Substitutions in a nanobody against an RCK C-terminal domain-containing protein

Target, the RCK C-terminal domain-containing protein from a Synergistaceae bacterium: MILRYARYPTGSGVLSIIEKIDAEMLEVAIPERSPAVGRTIMSLGLPKGILVALIVRRGEVFVPVGATVLQAGDKVIVFATSDLMPEAVEYLGVN

Starting nanobody binder, numbered sequentially along the chain: QVQLVESGGGLVQPGRSLRLSCAASGYDISKKVVAWYRQAPGKQRELVASIWRTGNTGYADSVKGRFTISRDNGKNTVYLQMNSLKPEDTAVYYCNVVSGDYWGQGTQVTVSS

Modelled complex:
């Protein structure tokens, strides 16, 4: 999403910024035992550099807000800097 | 060997405060995500508070404004300051280091008249 926009308008300058950020986007399944279940995204205290960009729930895709409550069975699309992604995956996807 | 030891629990009256400690040995937790969980009898374990390596913190809605998680990296220890305690805060409180999935044995907190 944001990467698509960032790549579009200005060519090489935009690509260089994206590469310097060193960011990843991964799908993380939310298991029943995840500490995130029943919590709002805002209540998780995610640091800058971690974004829950999309939620896939019961076959539907939507853009969450800070008040959105995560549920077991959700698949979340996480955008994060590469240095923070491992902690985000471990925190959200703890079995 | 890694050990996490929680302490500071006890029996207190409603409205009072307690400070829990989670002291780690055998593993440096200074740059790890550390969380406090609690589990009341017959209920699912719930995440109460977390502190990220960046210093950012998160709280369950039921404790926000009353509980504060903090860390002392010089002592390899994480704290949970619990103010304005209520009977519904009664539970066993557990410390968890997310990376490596390390858990302590828990400390009982009972809030009762």

All structures and binding effects were computed, and none was measured.

Mutant 1. p.Val33Leu + p.Ser50Thr. In the starting binder, the first parent, CDR1 Val33 lay against target Glu87 and Tyr91, while CDR2 Ser50 hydrogen-bonded to and rested on that tyrosine. The mutant was predicted to leave the binder better able to bind, and it became the parent. Leu33 kept the packing and added a backbone hydrogen bond to target Glu87, whereas Thr50 only grazed Tyr91. Binder Trp52 gained a hydrogen bond to the target Gly45 backbone, and binder Arg53 lost its salt bridge to Glu87. Slightly bulkier side chains may have fitted the target helix better, but neither substitution could be credited alone.

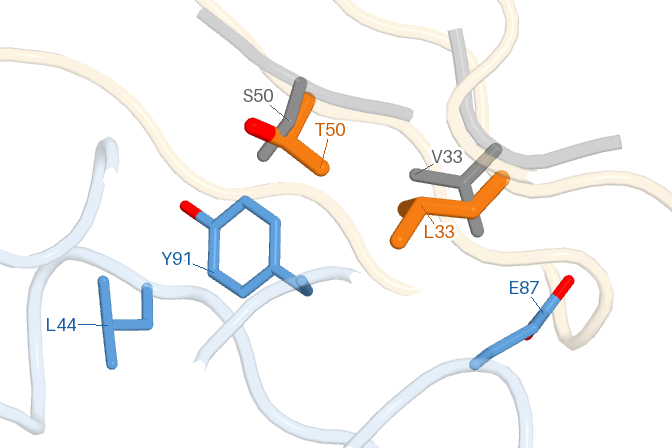
Close-up of p.Val33Leu + p.Ser50Thr, with old side chains in gray, new ones in orange and target Leu44, Glu87 and Tyr91 in blue. Here and below, any dashes link polar atoms that lie close in one sampled model; the text counts only contacts that most of the models share.

Mutant 2. p.Trp52Glu. Binder Trp52, in CDR2, hydrogen-bonded to the backbone of target Leu44 and Gly45 and nestled among Gly45, Leu46, Pro47, Ile50, Glu87, Ala88 and Tyr91. Computationally, the mutant bound far less favorably than the parent. No reliable binding pose emerged. Glutamate probably could not fill this largely nonpolar pocket, and it would have brought negative charge near target Glu87.

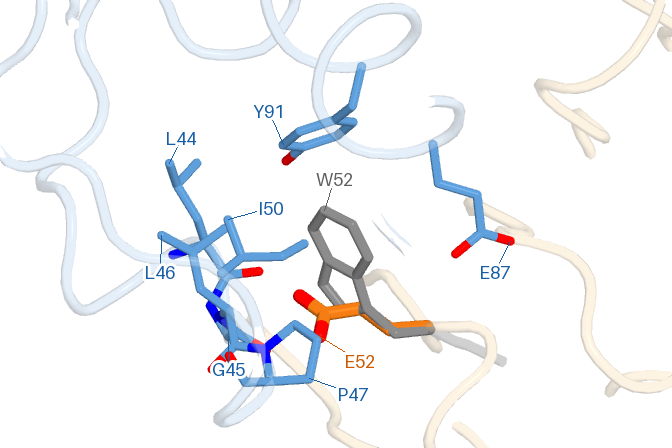
The p.Trp52Glu mutant laid onto the parent's pose, with target Leu44, Gly45, Leu46, Pro47, Ile50, Glu87 and Tyr91.

Mutant 3. p.Gly58Met. Binder Gly58, in CDR2, brushed target Arg39, Ser43, Leu44 and Gly45. The prediction was that methionine greatly weakened binding. The binder could not be placed with confidence. Glycine likely let the two chains approach more closely than a long side chain would allow.

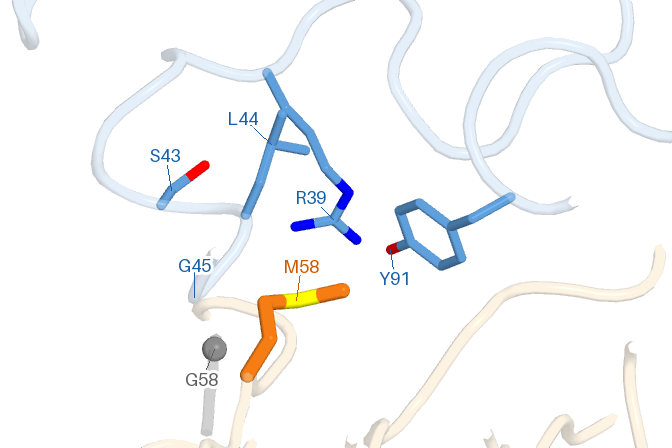
Position of p.Gly58Met beside target Arg39, Ser43, Leu44, Gly45 and Tyr91.

Mutant 4. p.Leu33Pro + p.Gly58Ser. Binder Leu33 lay against target Glu87 and Tyr91, with a backbone hydrogen bond to Glu87, and binder Gly58 skimmed target Arg39 and Ser43 to Gly45. What the pair produced in the model was weaker binding. Pro33 kept the packing but, having no amide hydrogen, lacked the bond. Ser58 touched target Leu44 and hydrogen-bonded to its backbone. Binder Lys32 gained a salt bridge to target Glu90, while binder Trp52 lost contact with target Ala88. The new polar contacts apparently did not offset a poorer fit, which either substitution could have caused.

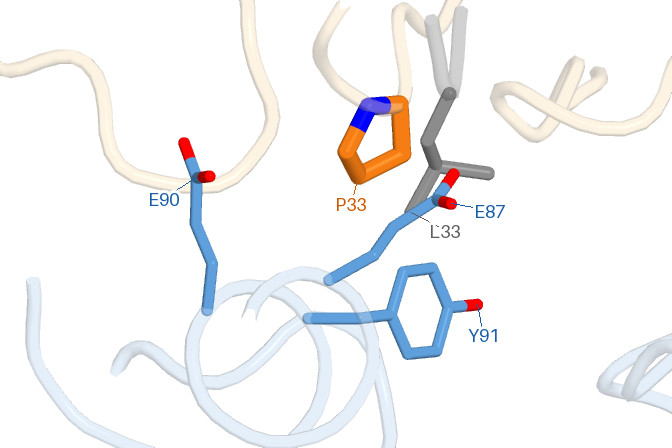
Close-up of p.Leu33Pro with target Glu87, Glu90 and Tyr91.

Mutant 5. p.Asp28Thr. Binder Asp28, in CDR1, had no lasting contact with the target. In the prediction, the mutant looked like neither a better nor a worse binder than the parent, which was retained. Thr28 also stayed clear of the target, presumably why removing the charge mattered little.

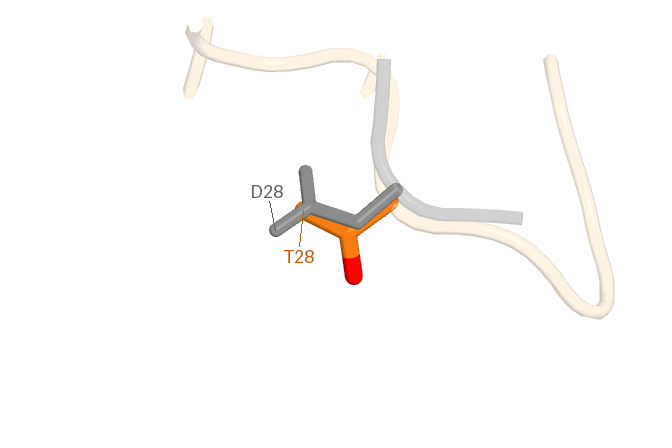
Close-up of p.Asp28Thr, with no target residue near enough to be drawn.

Mutant 6. p.Ser99Gly. Binder Ser99, in CDR3, lightly touched target Glu90. Once glycine was introduced, the nanobody became a tighter binder in the model, and this mutant became the parent. Gly99 only grazed target Glu90 and Val94. Elsewhere, binder Arg53 regained its salt bridge to target Glu87 and took over the backbone hydrogen bond to it from binder Leu33, while some packing was lost. Glycine may have let the loop settle more comfortably, since its own contacts did not explain the gain.

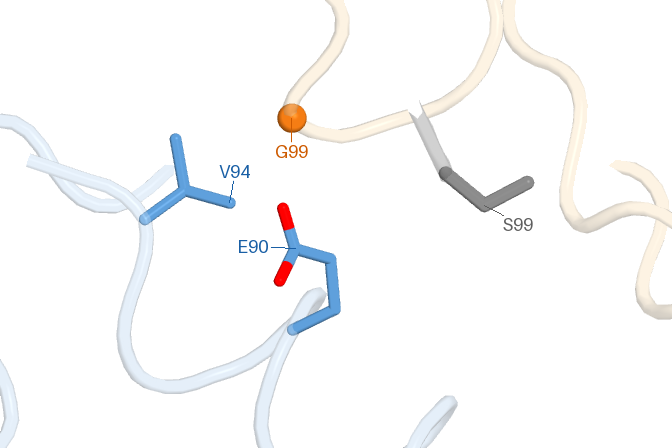
Close-up of p.Ser99Gly, the old binder laid onto the new pose, with target Glu90 and Val94.

Mutant 7. p.Trp52Thr + p.Gly99Arg. Binder Trp52 filled the pocket between target Leu44 to Ile50 and the helix bearing Glu87 and Tyr91, while binder Gly99 skimmed target Glu90 and Val94. The mutant was predicted to be far less able to bind. It had no dependable pose. Threonine would have left much of the pocket empty, a plausible cause, although this pair did not separate the two effects.

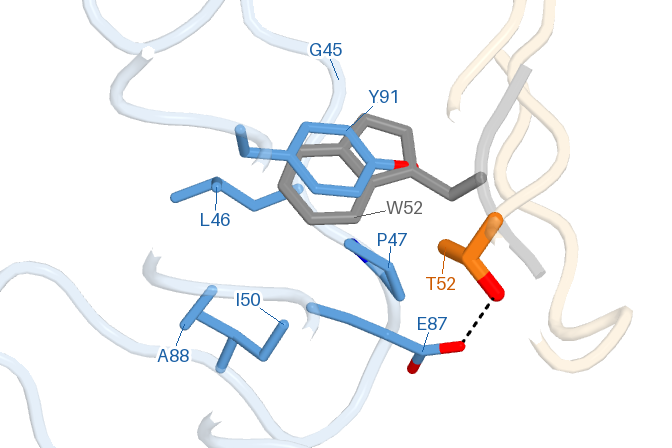
Close-up of p.Trp52Thr with target Gly45, Leu46, Pro47, Ile50, Glu87, Ala88 and Tyr91.

Mutant 8. p.Thr54Ser + p.Asn56Thr. Both binder residues, in CDR2, rested on target Pro47. Computationally, the mutant bound unfavorably compared with the parent. Both replacements still touched Pro47, and Thr56 added a hydrogen bond to the target Gly45 backbone. Binder Arg53, however, lost its salt bridge and hydrogen bond to target Asp83. Either substitution might have shifted the loop into a less suitable position.

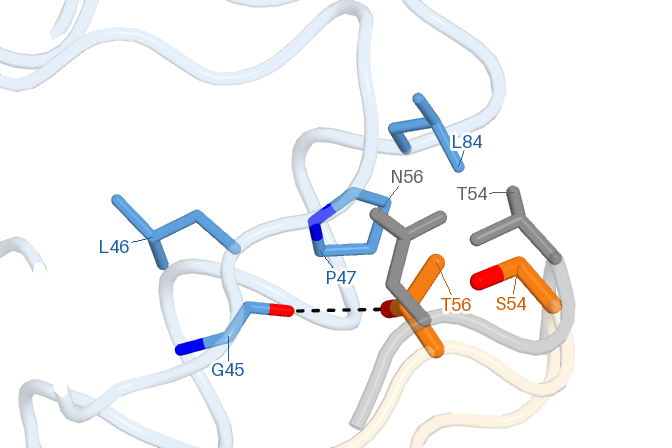
Close-up of p.Thr54Ser + p.Asn56Thr with target Gly45, Leu46, Pro47 and Leu84.

Mutant 9. p.Gly99Glu. Binder Gly99 made only glancing contact with target Glu90 and Val94. Glutamate was expected from the calculation to weaken binding. Glu99 found no steady partner, and the backbone hydrogen bond to target Glu87 passed from binder Arg53 back to Leu33. Repulsion from target Glu90 was possible, but serine had also done less well than glycine, suggesting a cost to having a side chain here.

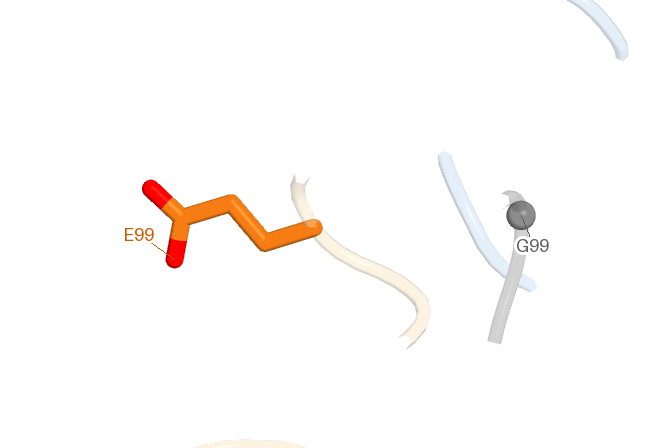
Close-up of p.Gly99Glu, the old binder laid onto the new pose, with no target residue in drawing range.

Mutant 10. p.Arg53His. Binder Arg53, in CDR2, formed salt bridges with target Asp83 and Glu87, hydrogen-bonded to the Asp83 backbone, and bonded to Glu87 through its own backbone. What histidine produced was essentially unaltered predicted binding, and the parent was kept. His53 lay against target Leu84 and Glu87 and hydrogen-bonded to Glu87 through both side chain and backbone. The salt bridges therefore seemed replaceable by a neutral polar contact.

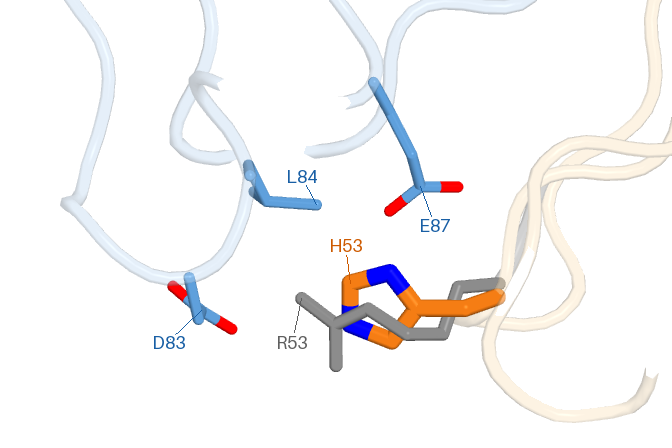
Close-up of p.Arg53His with target Asp83, Leu84 and Glu87.

Mutant 11. p.Asn56Tyr. Binder Asn56 sat against Pro47 in a target loop. The modelled mutant looked like a much worse binder than the parent. No convincing complex was obtained. The aromatic ring was probably too bulky to lie beside that loop without displacing CDR2.

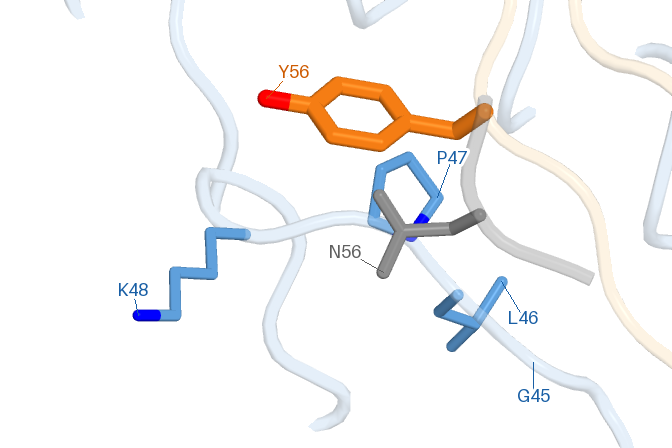
Close-up of p.Asn56Tyr with target Gly45, Leu46, Pro47 and Lys48.

Mutant 12. p.Asn56Gly. The parent's Asn56 again supplied contact with target Pro47. Once glycine was introduced, the nanobody became a far weaker binder by prediction. Gly56 merely brushed target Gly45. Binder Thr54 also came away from Pro47, and binder Arg53 lost its salt bridge to target Asp83. Taken with the tyrosine result, this suggested that a medium-sized side chain was needed to seat the loop.

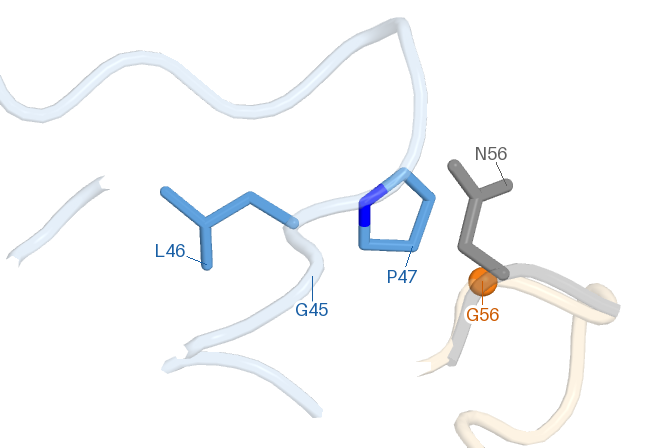
Close-up of p.Asn56Gly with target Gly45, Leu46 and Pro47.

Mutant 13. p.Gly99Arg. Binder Gly99 lay at the fringe of target Glu90 and Val94. Arginine was predicted to leave the binder less able to bind. Arg99 only grazed target Pro86 and Glu90, forming no salt bridge, and binder Arg53 lost its bonds to target Glu87. With both charges disfavored, size or backbone freedom seemed the likelier issue. This mutant still held a pose, so the larger loss in mutant 7 pointed to p.Trp52Thr.

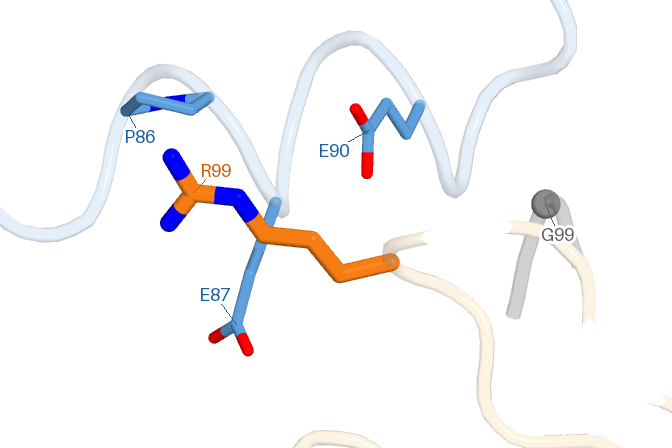
Close-up of p.Gly99Arg, the old binder laid onto the new pose, with target Pro86, Glu87 and Glu90.

Mutant 14. p.Thr50Val. Binder Thr50 leaned on target Tyr91 in the current parent. Computationally, the binder carrying valine bound very unfavorably by comparison. Its placement on the target was uncertain. Valine is close to threonine in shape, so the missing hydroxyl was the likely cause, although the parent's contacts showed no hydrogen bond from it to the target.

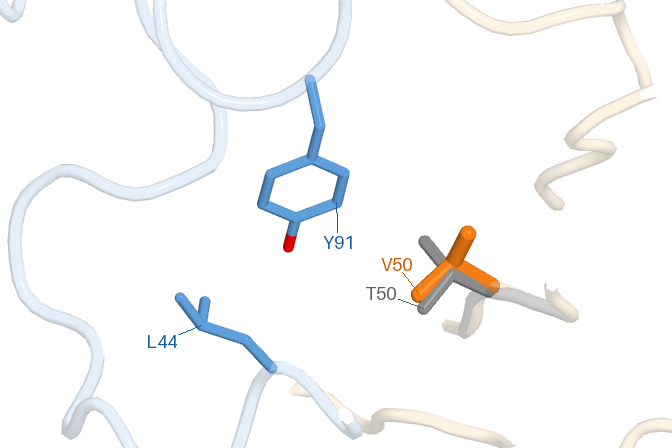
The p.Thr50Val mutant laid onto the parent's pose, with target Leu44 and Tyr91.

Mutant 15. p.Thr50Ile. The same binder threonine, next to target Tyr91, was exchanged for a larger nonpolar residue. The prediction was that isoleucine sharply weakened binding. Again no trustworthy pose resulted. Serine and threonine had both supported a complex, whereas valine and isoleucine had not, suggesting a need for a small hydroxyl-bearing side chain.

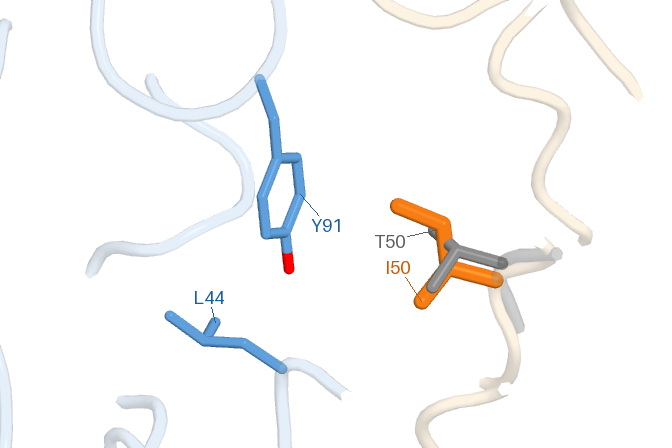
Close-up of p.Thr50Ile with target Leu44 and Tyr91.

Mutant 16. p.Leu33Pro + p.Gly58Asp. Binder Leu33 rested on target Glu87 and Tyr91, and binder Gly58 lightly touched target Ser43, Leu44 and Gly45. What these substitutions produced was much weaker computed binding. The model settled on no clear arrangement. Proline with Ser58 had kept a pose, albeit in an earlier parent, so aspartate may have added crowding or an unwelcome charge near the target backbone. Neither substitution was tested alone.

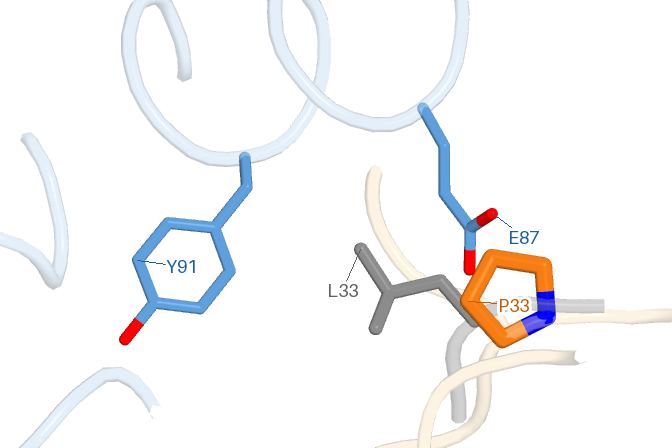
Close-up of p.Leu33Pro, the mutant laid onto the parent's pose, with target Glu87 and Tyr91.

Mutant 17. p.Asn56Tyr + p.Val98Asn. Binder Asn56 contacted target Pro47, and binder Val98, in CDR3, contacted target Tyr91. The mutant looked like a far worse binder than the parent in the prediction. It could not be positioned reliably. Tyr56 alone had done the same, so the effect of making position 98 polar remained unknown.

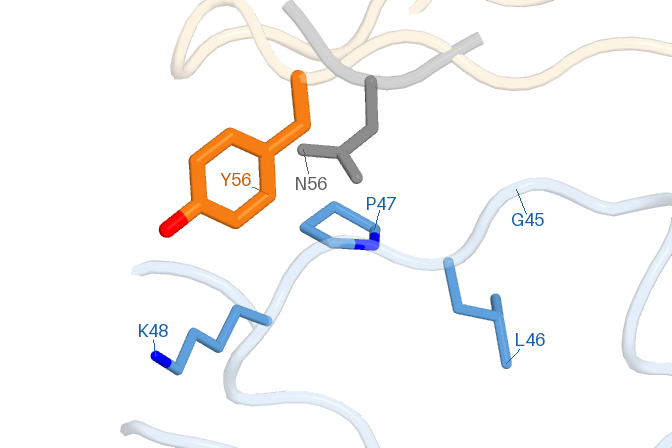
Close-up of p.Asn56Tyr with target Gly45, Leu46, Pro47 and Lys48.

Mutant 18. p.Arg53Ser. Binder Arg53 paired with target Asp83 and Glu87 through salt bridges and hydrogen bonds involving backbone atoms. Once serine was introduced, the nanobody became a tighter binder computationally, and this mutant became the parent. Ser53 gave up Asp83 but hydrogen-bonded to Glu87 through both hydroxyl and backbone. A short side chain may have held that glutamate with less crowding and less loss of freedom than arginine or histidine.

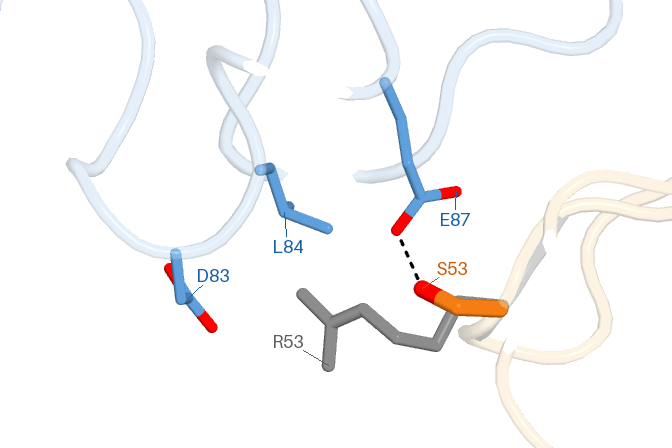
Close-up of p.Arg53Ser with target Asp83, Leu84 and Glu87.

Mutant 19. p.Ser53Met. Binder Ser53 held target Glu87 by side-chain and backbone hydrogen bonds. Methionine was predicted to leave the binder less able to bind. Met53 kept the backbone bond and lay against target Leu84 and Glu87, and binder Leu33 regained its backbone bond to Glu87. These gains apparently did not compensate for losing a compact polar partner for the carboxylate.

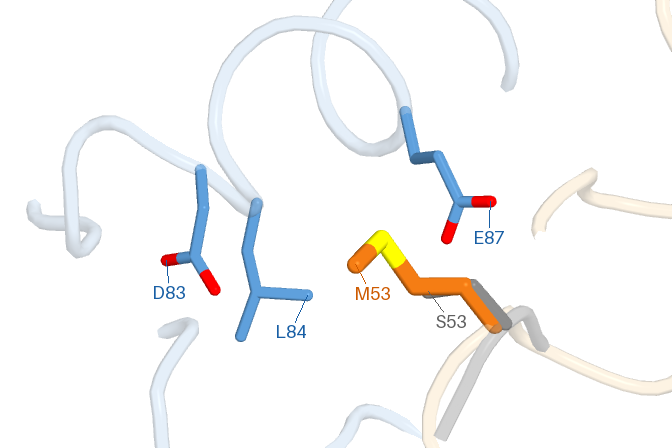
Close-up of p.Ser53Met with target Asp83, Leu84 and Glu87.

The best design overall was mutant 18, carrying p.Val33Leu + p.Ser50Thr + p.Arg53Ser + p.Ser99Gly. It was predicted to bind far better than the starting nanobody, with moderate confidence in the modelled interface.

Final binder: QVQLVESGGGLVQPGRSLRLSCAASGYDISKKLVAWYRQAPGKQRELVATIWSTGNTGYADSVKGRFTISRDNGKNTVYLQMNSLKPEDTAVYYCNVVGGDYWGQGTQVTVSS

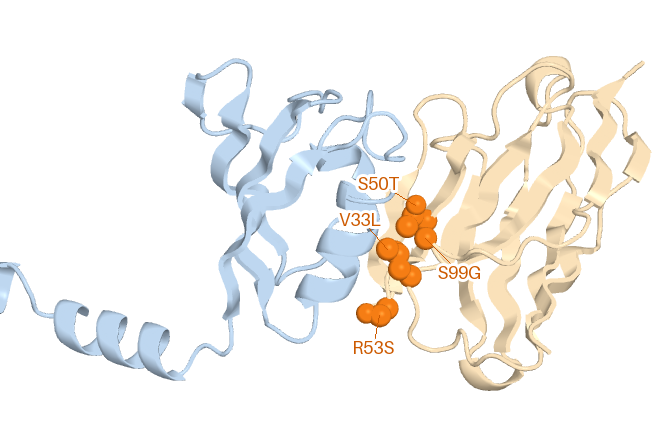
The whole final complex, with the target in pale blue, the binder in pale orange and side chains that differ from the start as orange spheres.

The predictions favored an interface centered on binder Trp52, with its large ring among target Leu46, Pro47, Ile50, Ala88 and Tyr91 and hydrogen bonds to the Leu44 and Gly45 backbone. Target Tyr91 was also covered by binder Leu33, Val98 and Thr50, the last apparently needing its hydroxyl. Target Glu87 was best served by a small polar residue, serine, at binder position 53, with no salt bridge required. Binder Thr54 and the medium-sized Asn56 suited target Pro47. Binder Leu47 on target Pro35, and the backbone bonds from binder Tyr59 to target Arg39 and Ser43, completed the interface but were never varied.

The predictions also favored glycine at binder positions 58 and 99, where the target seemed to reward leaving room. They argued against smaller polar or charged replacements for Trp52, purely nonpolar residues at 50, methionine at 53 or 58, tyrosine or glycine at 56, and long charged side chains at 99. Proline at 33 was disfavored too, though it was seen only alongside substitutions at 58.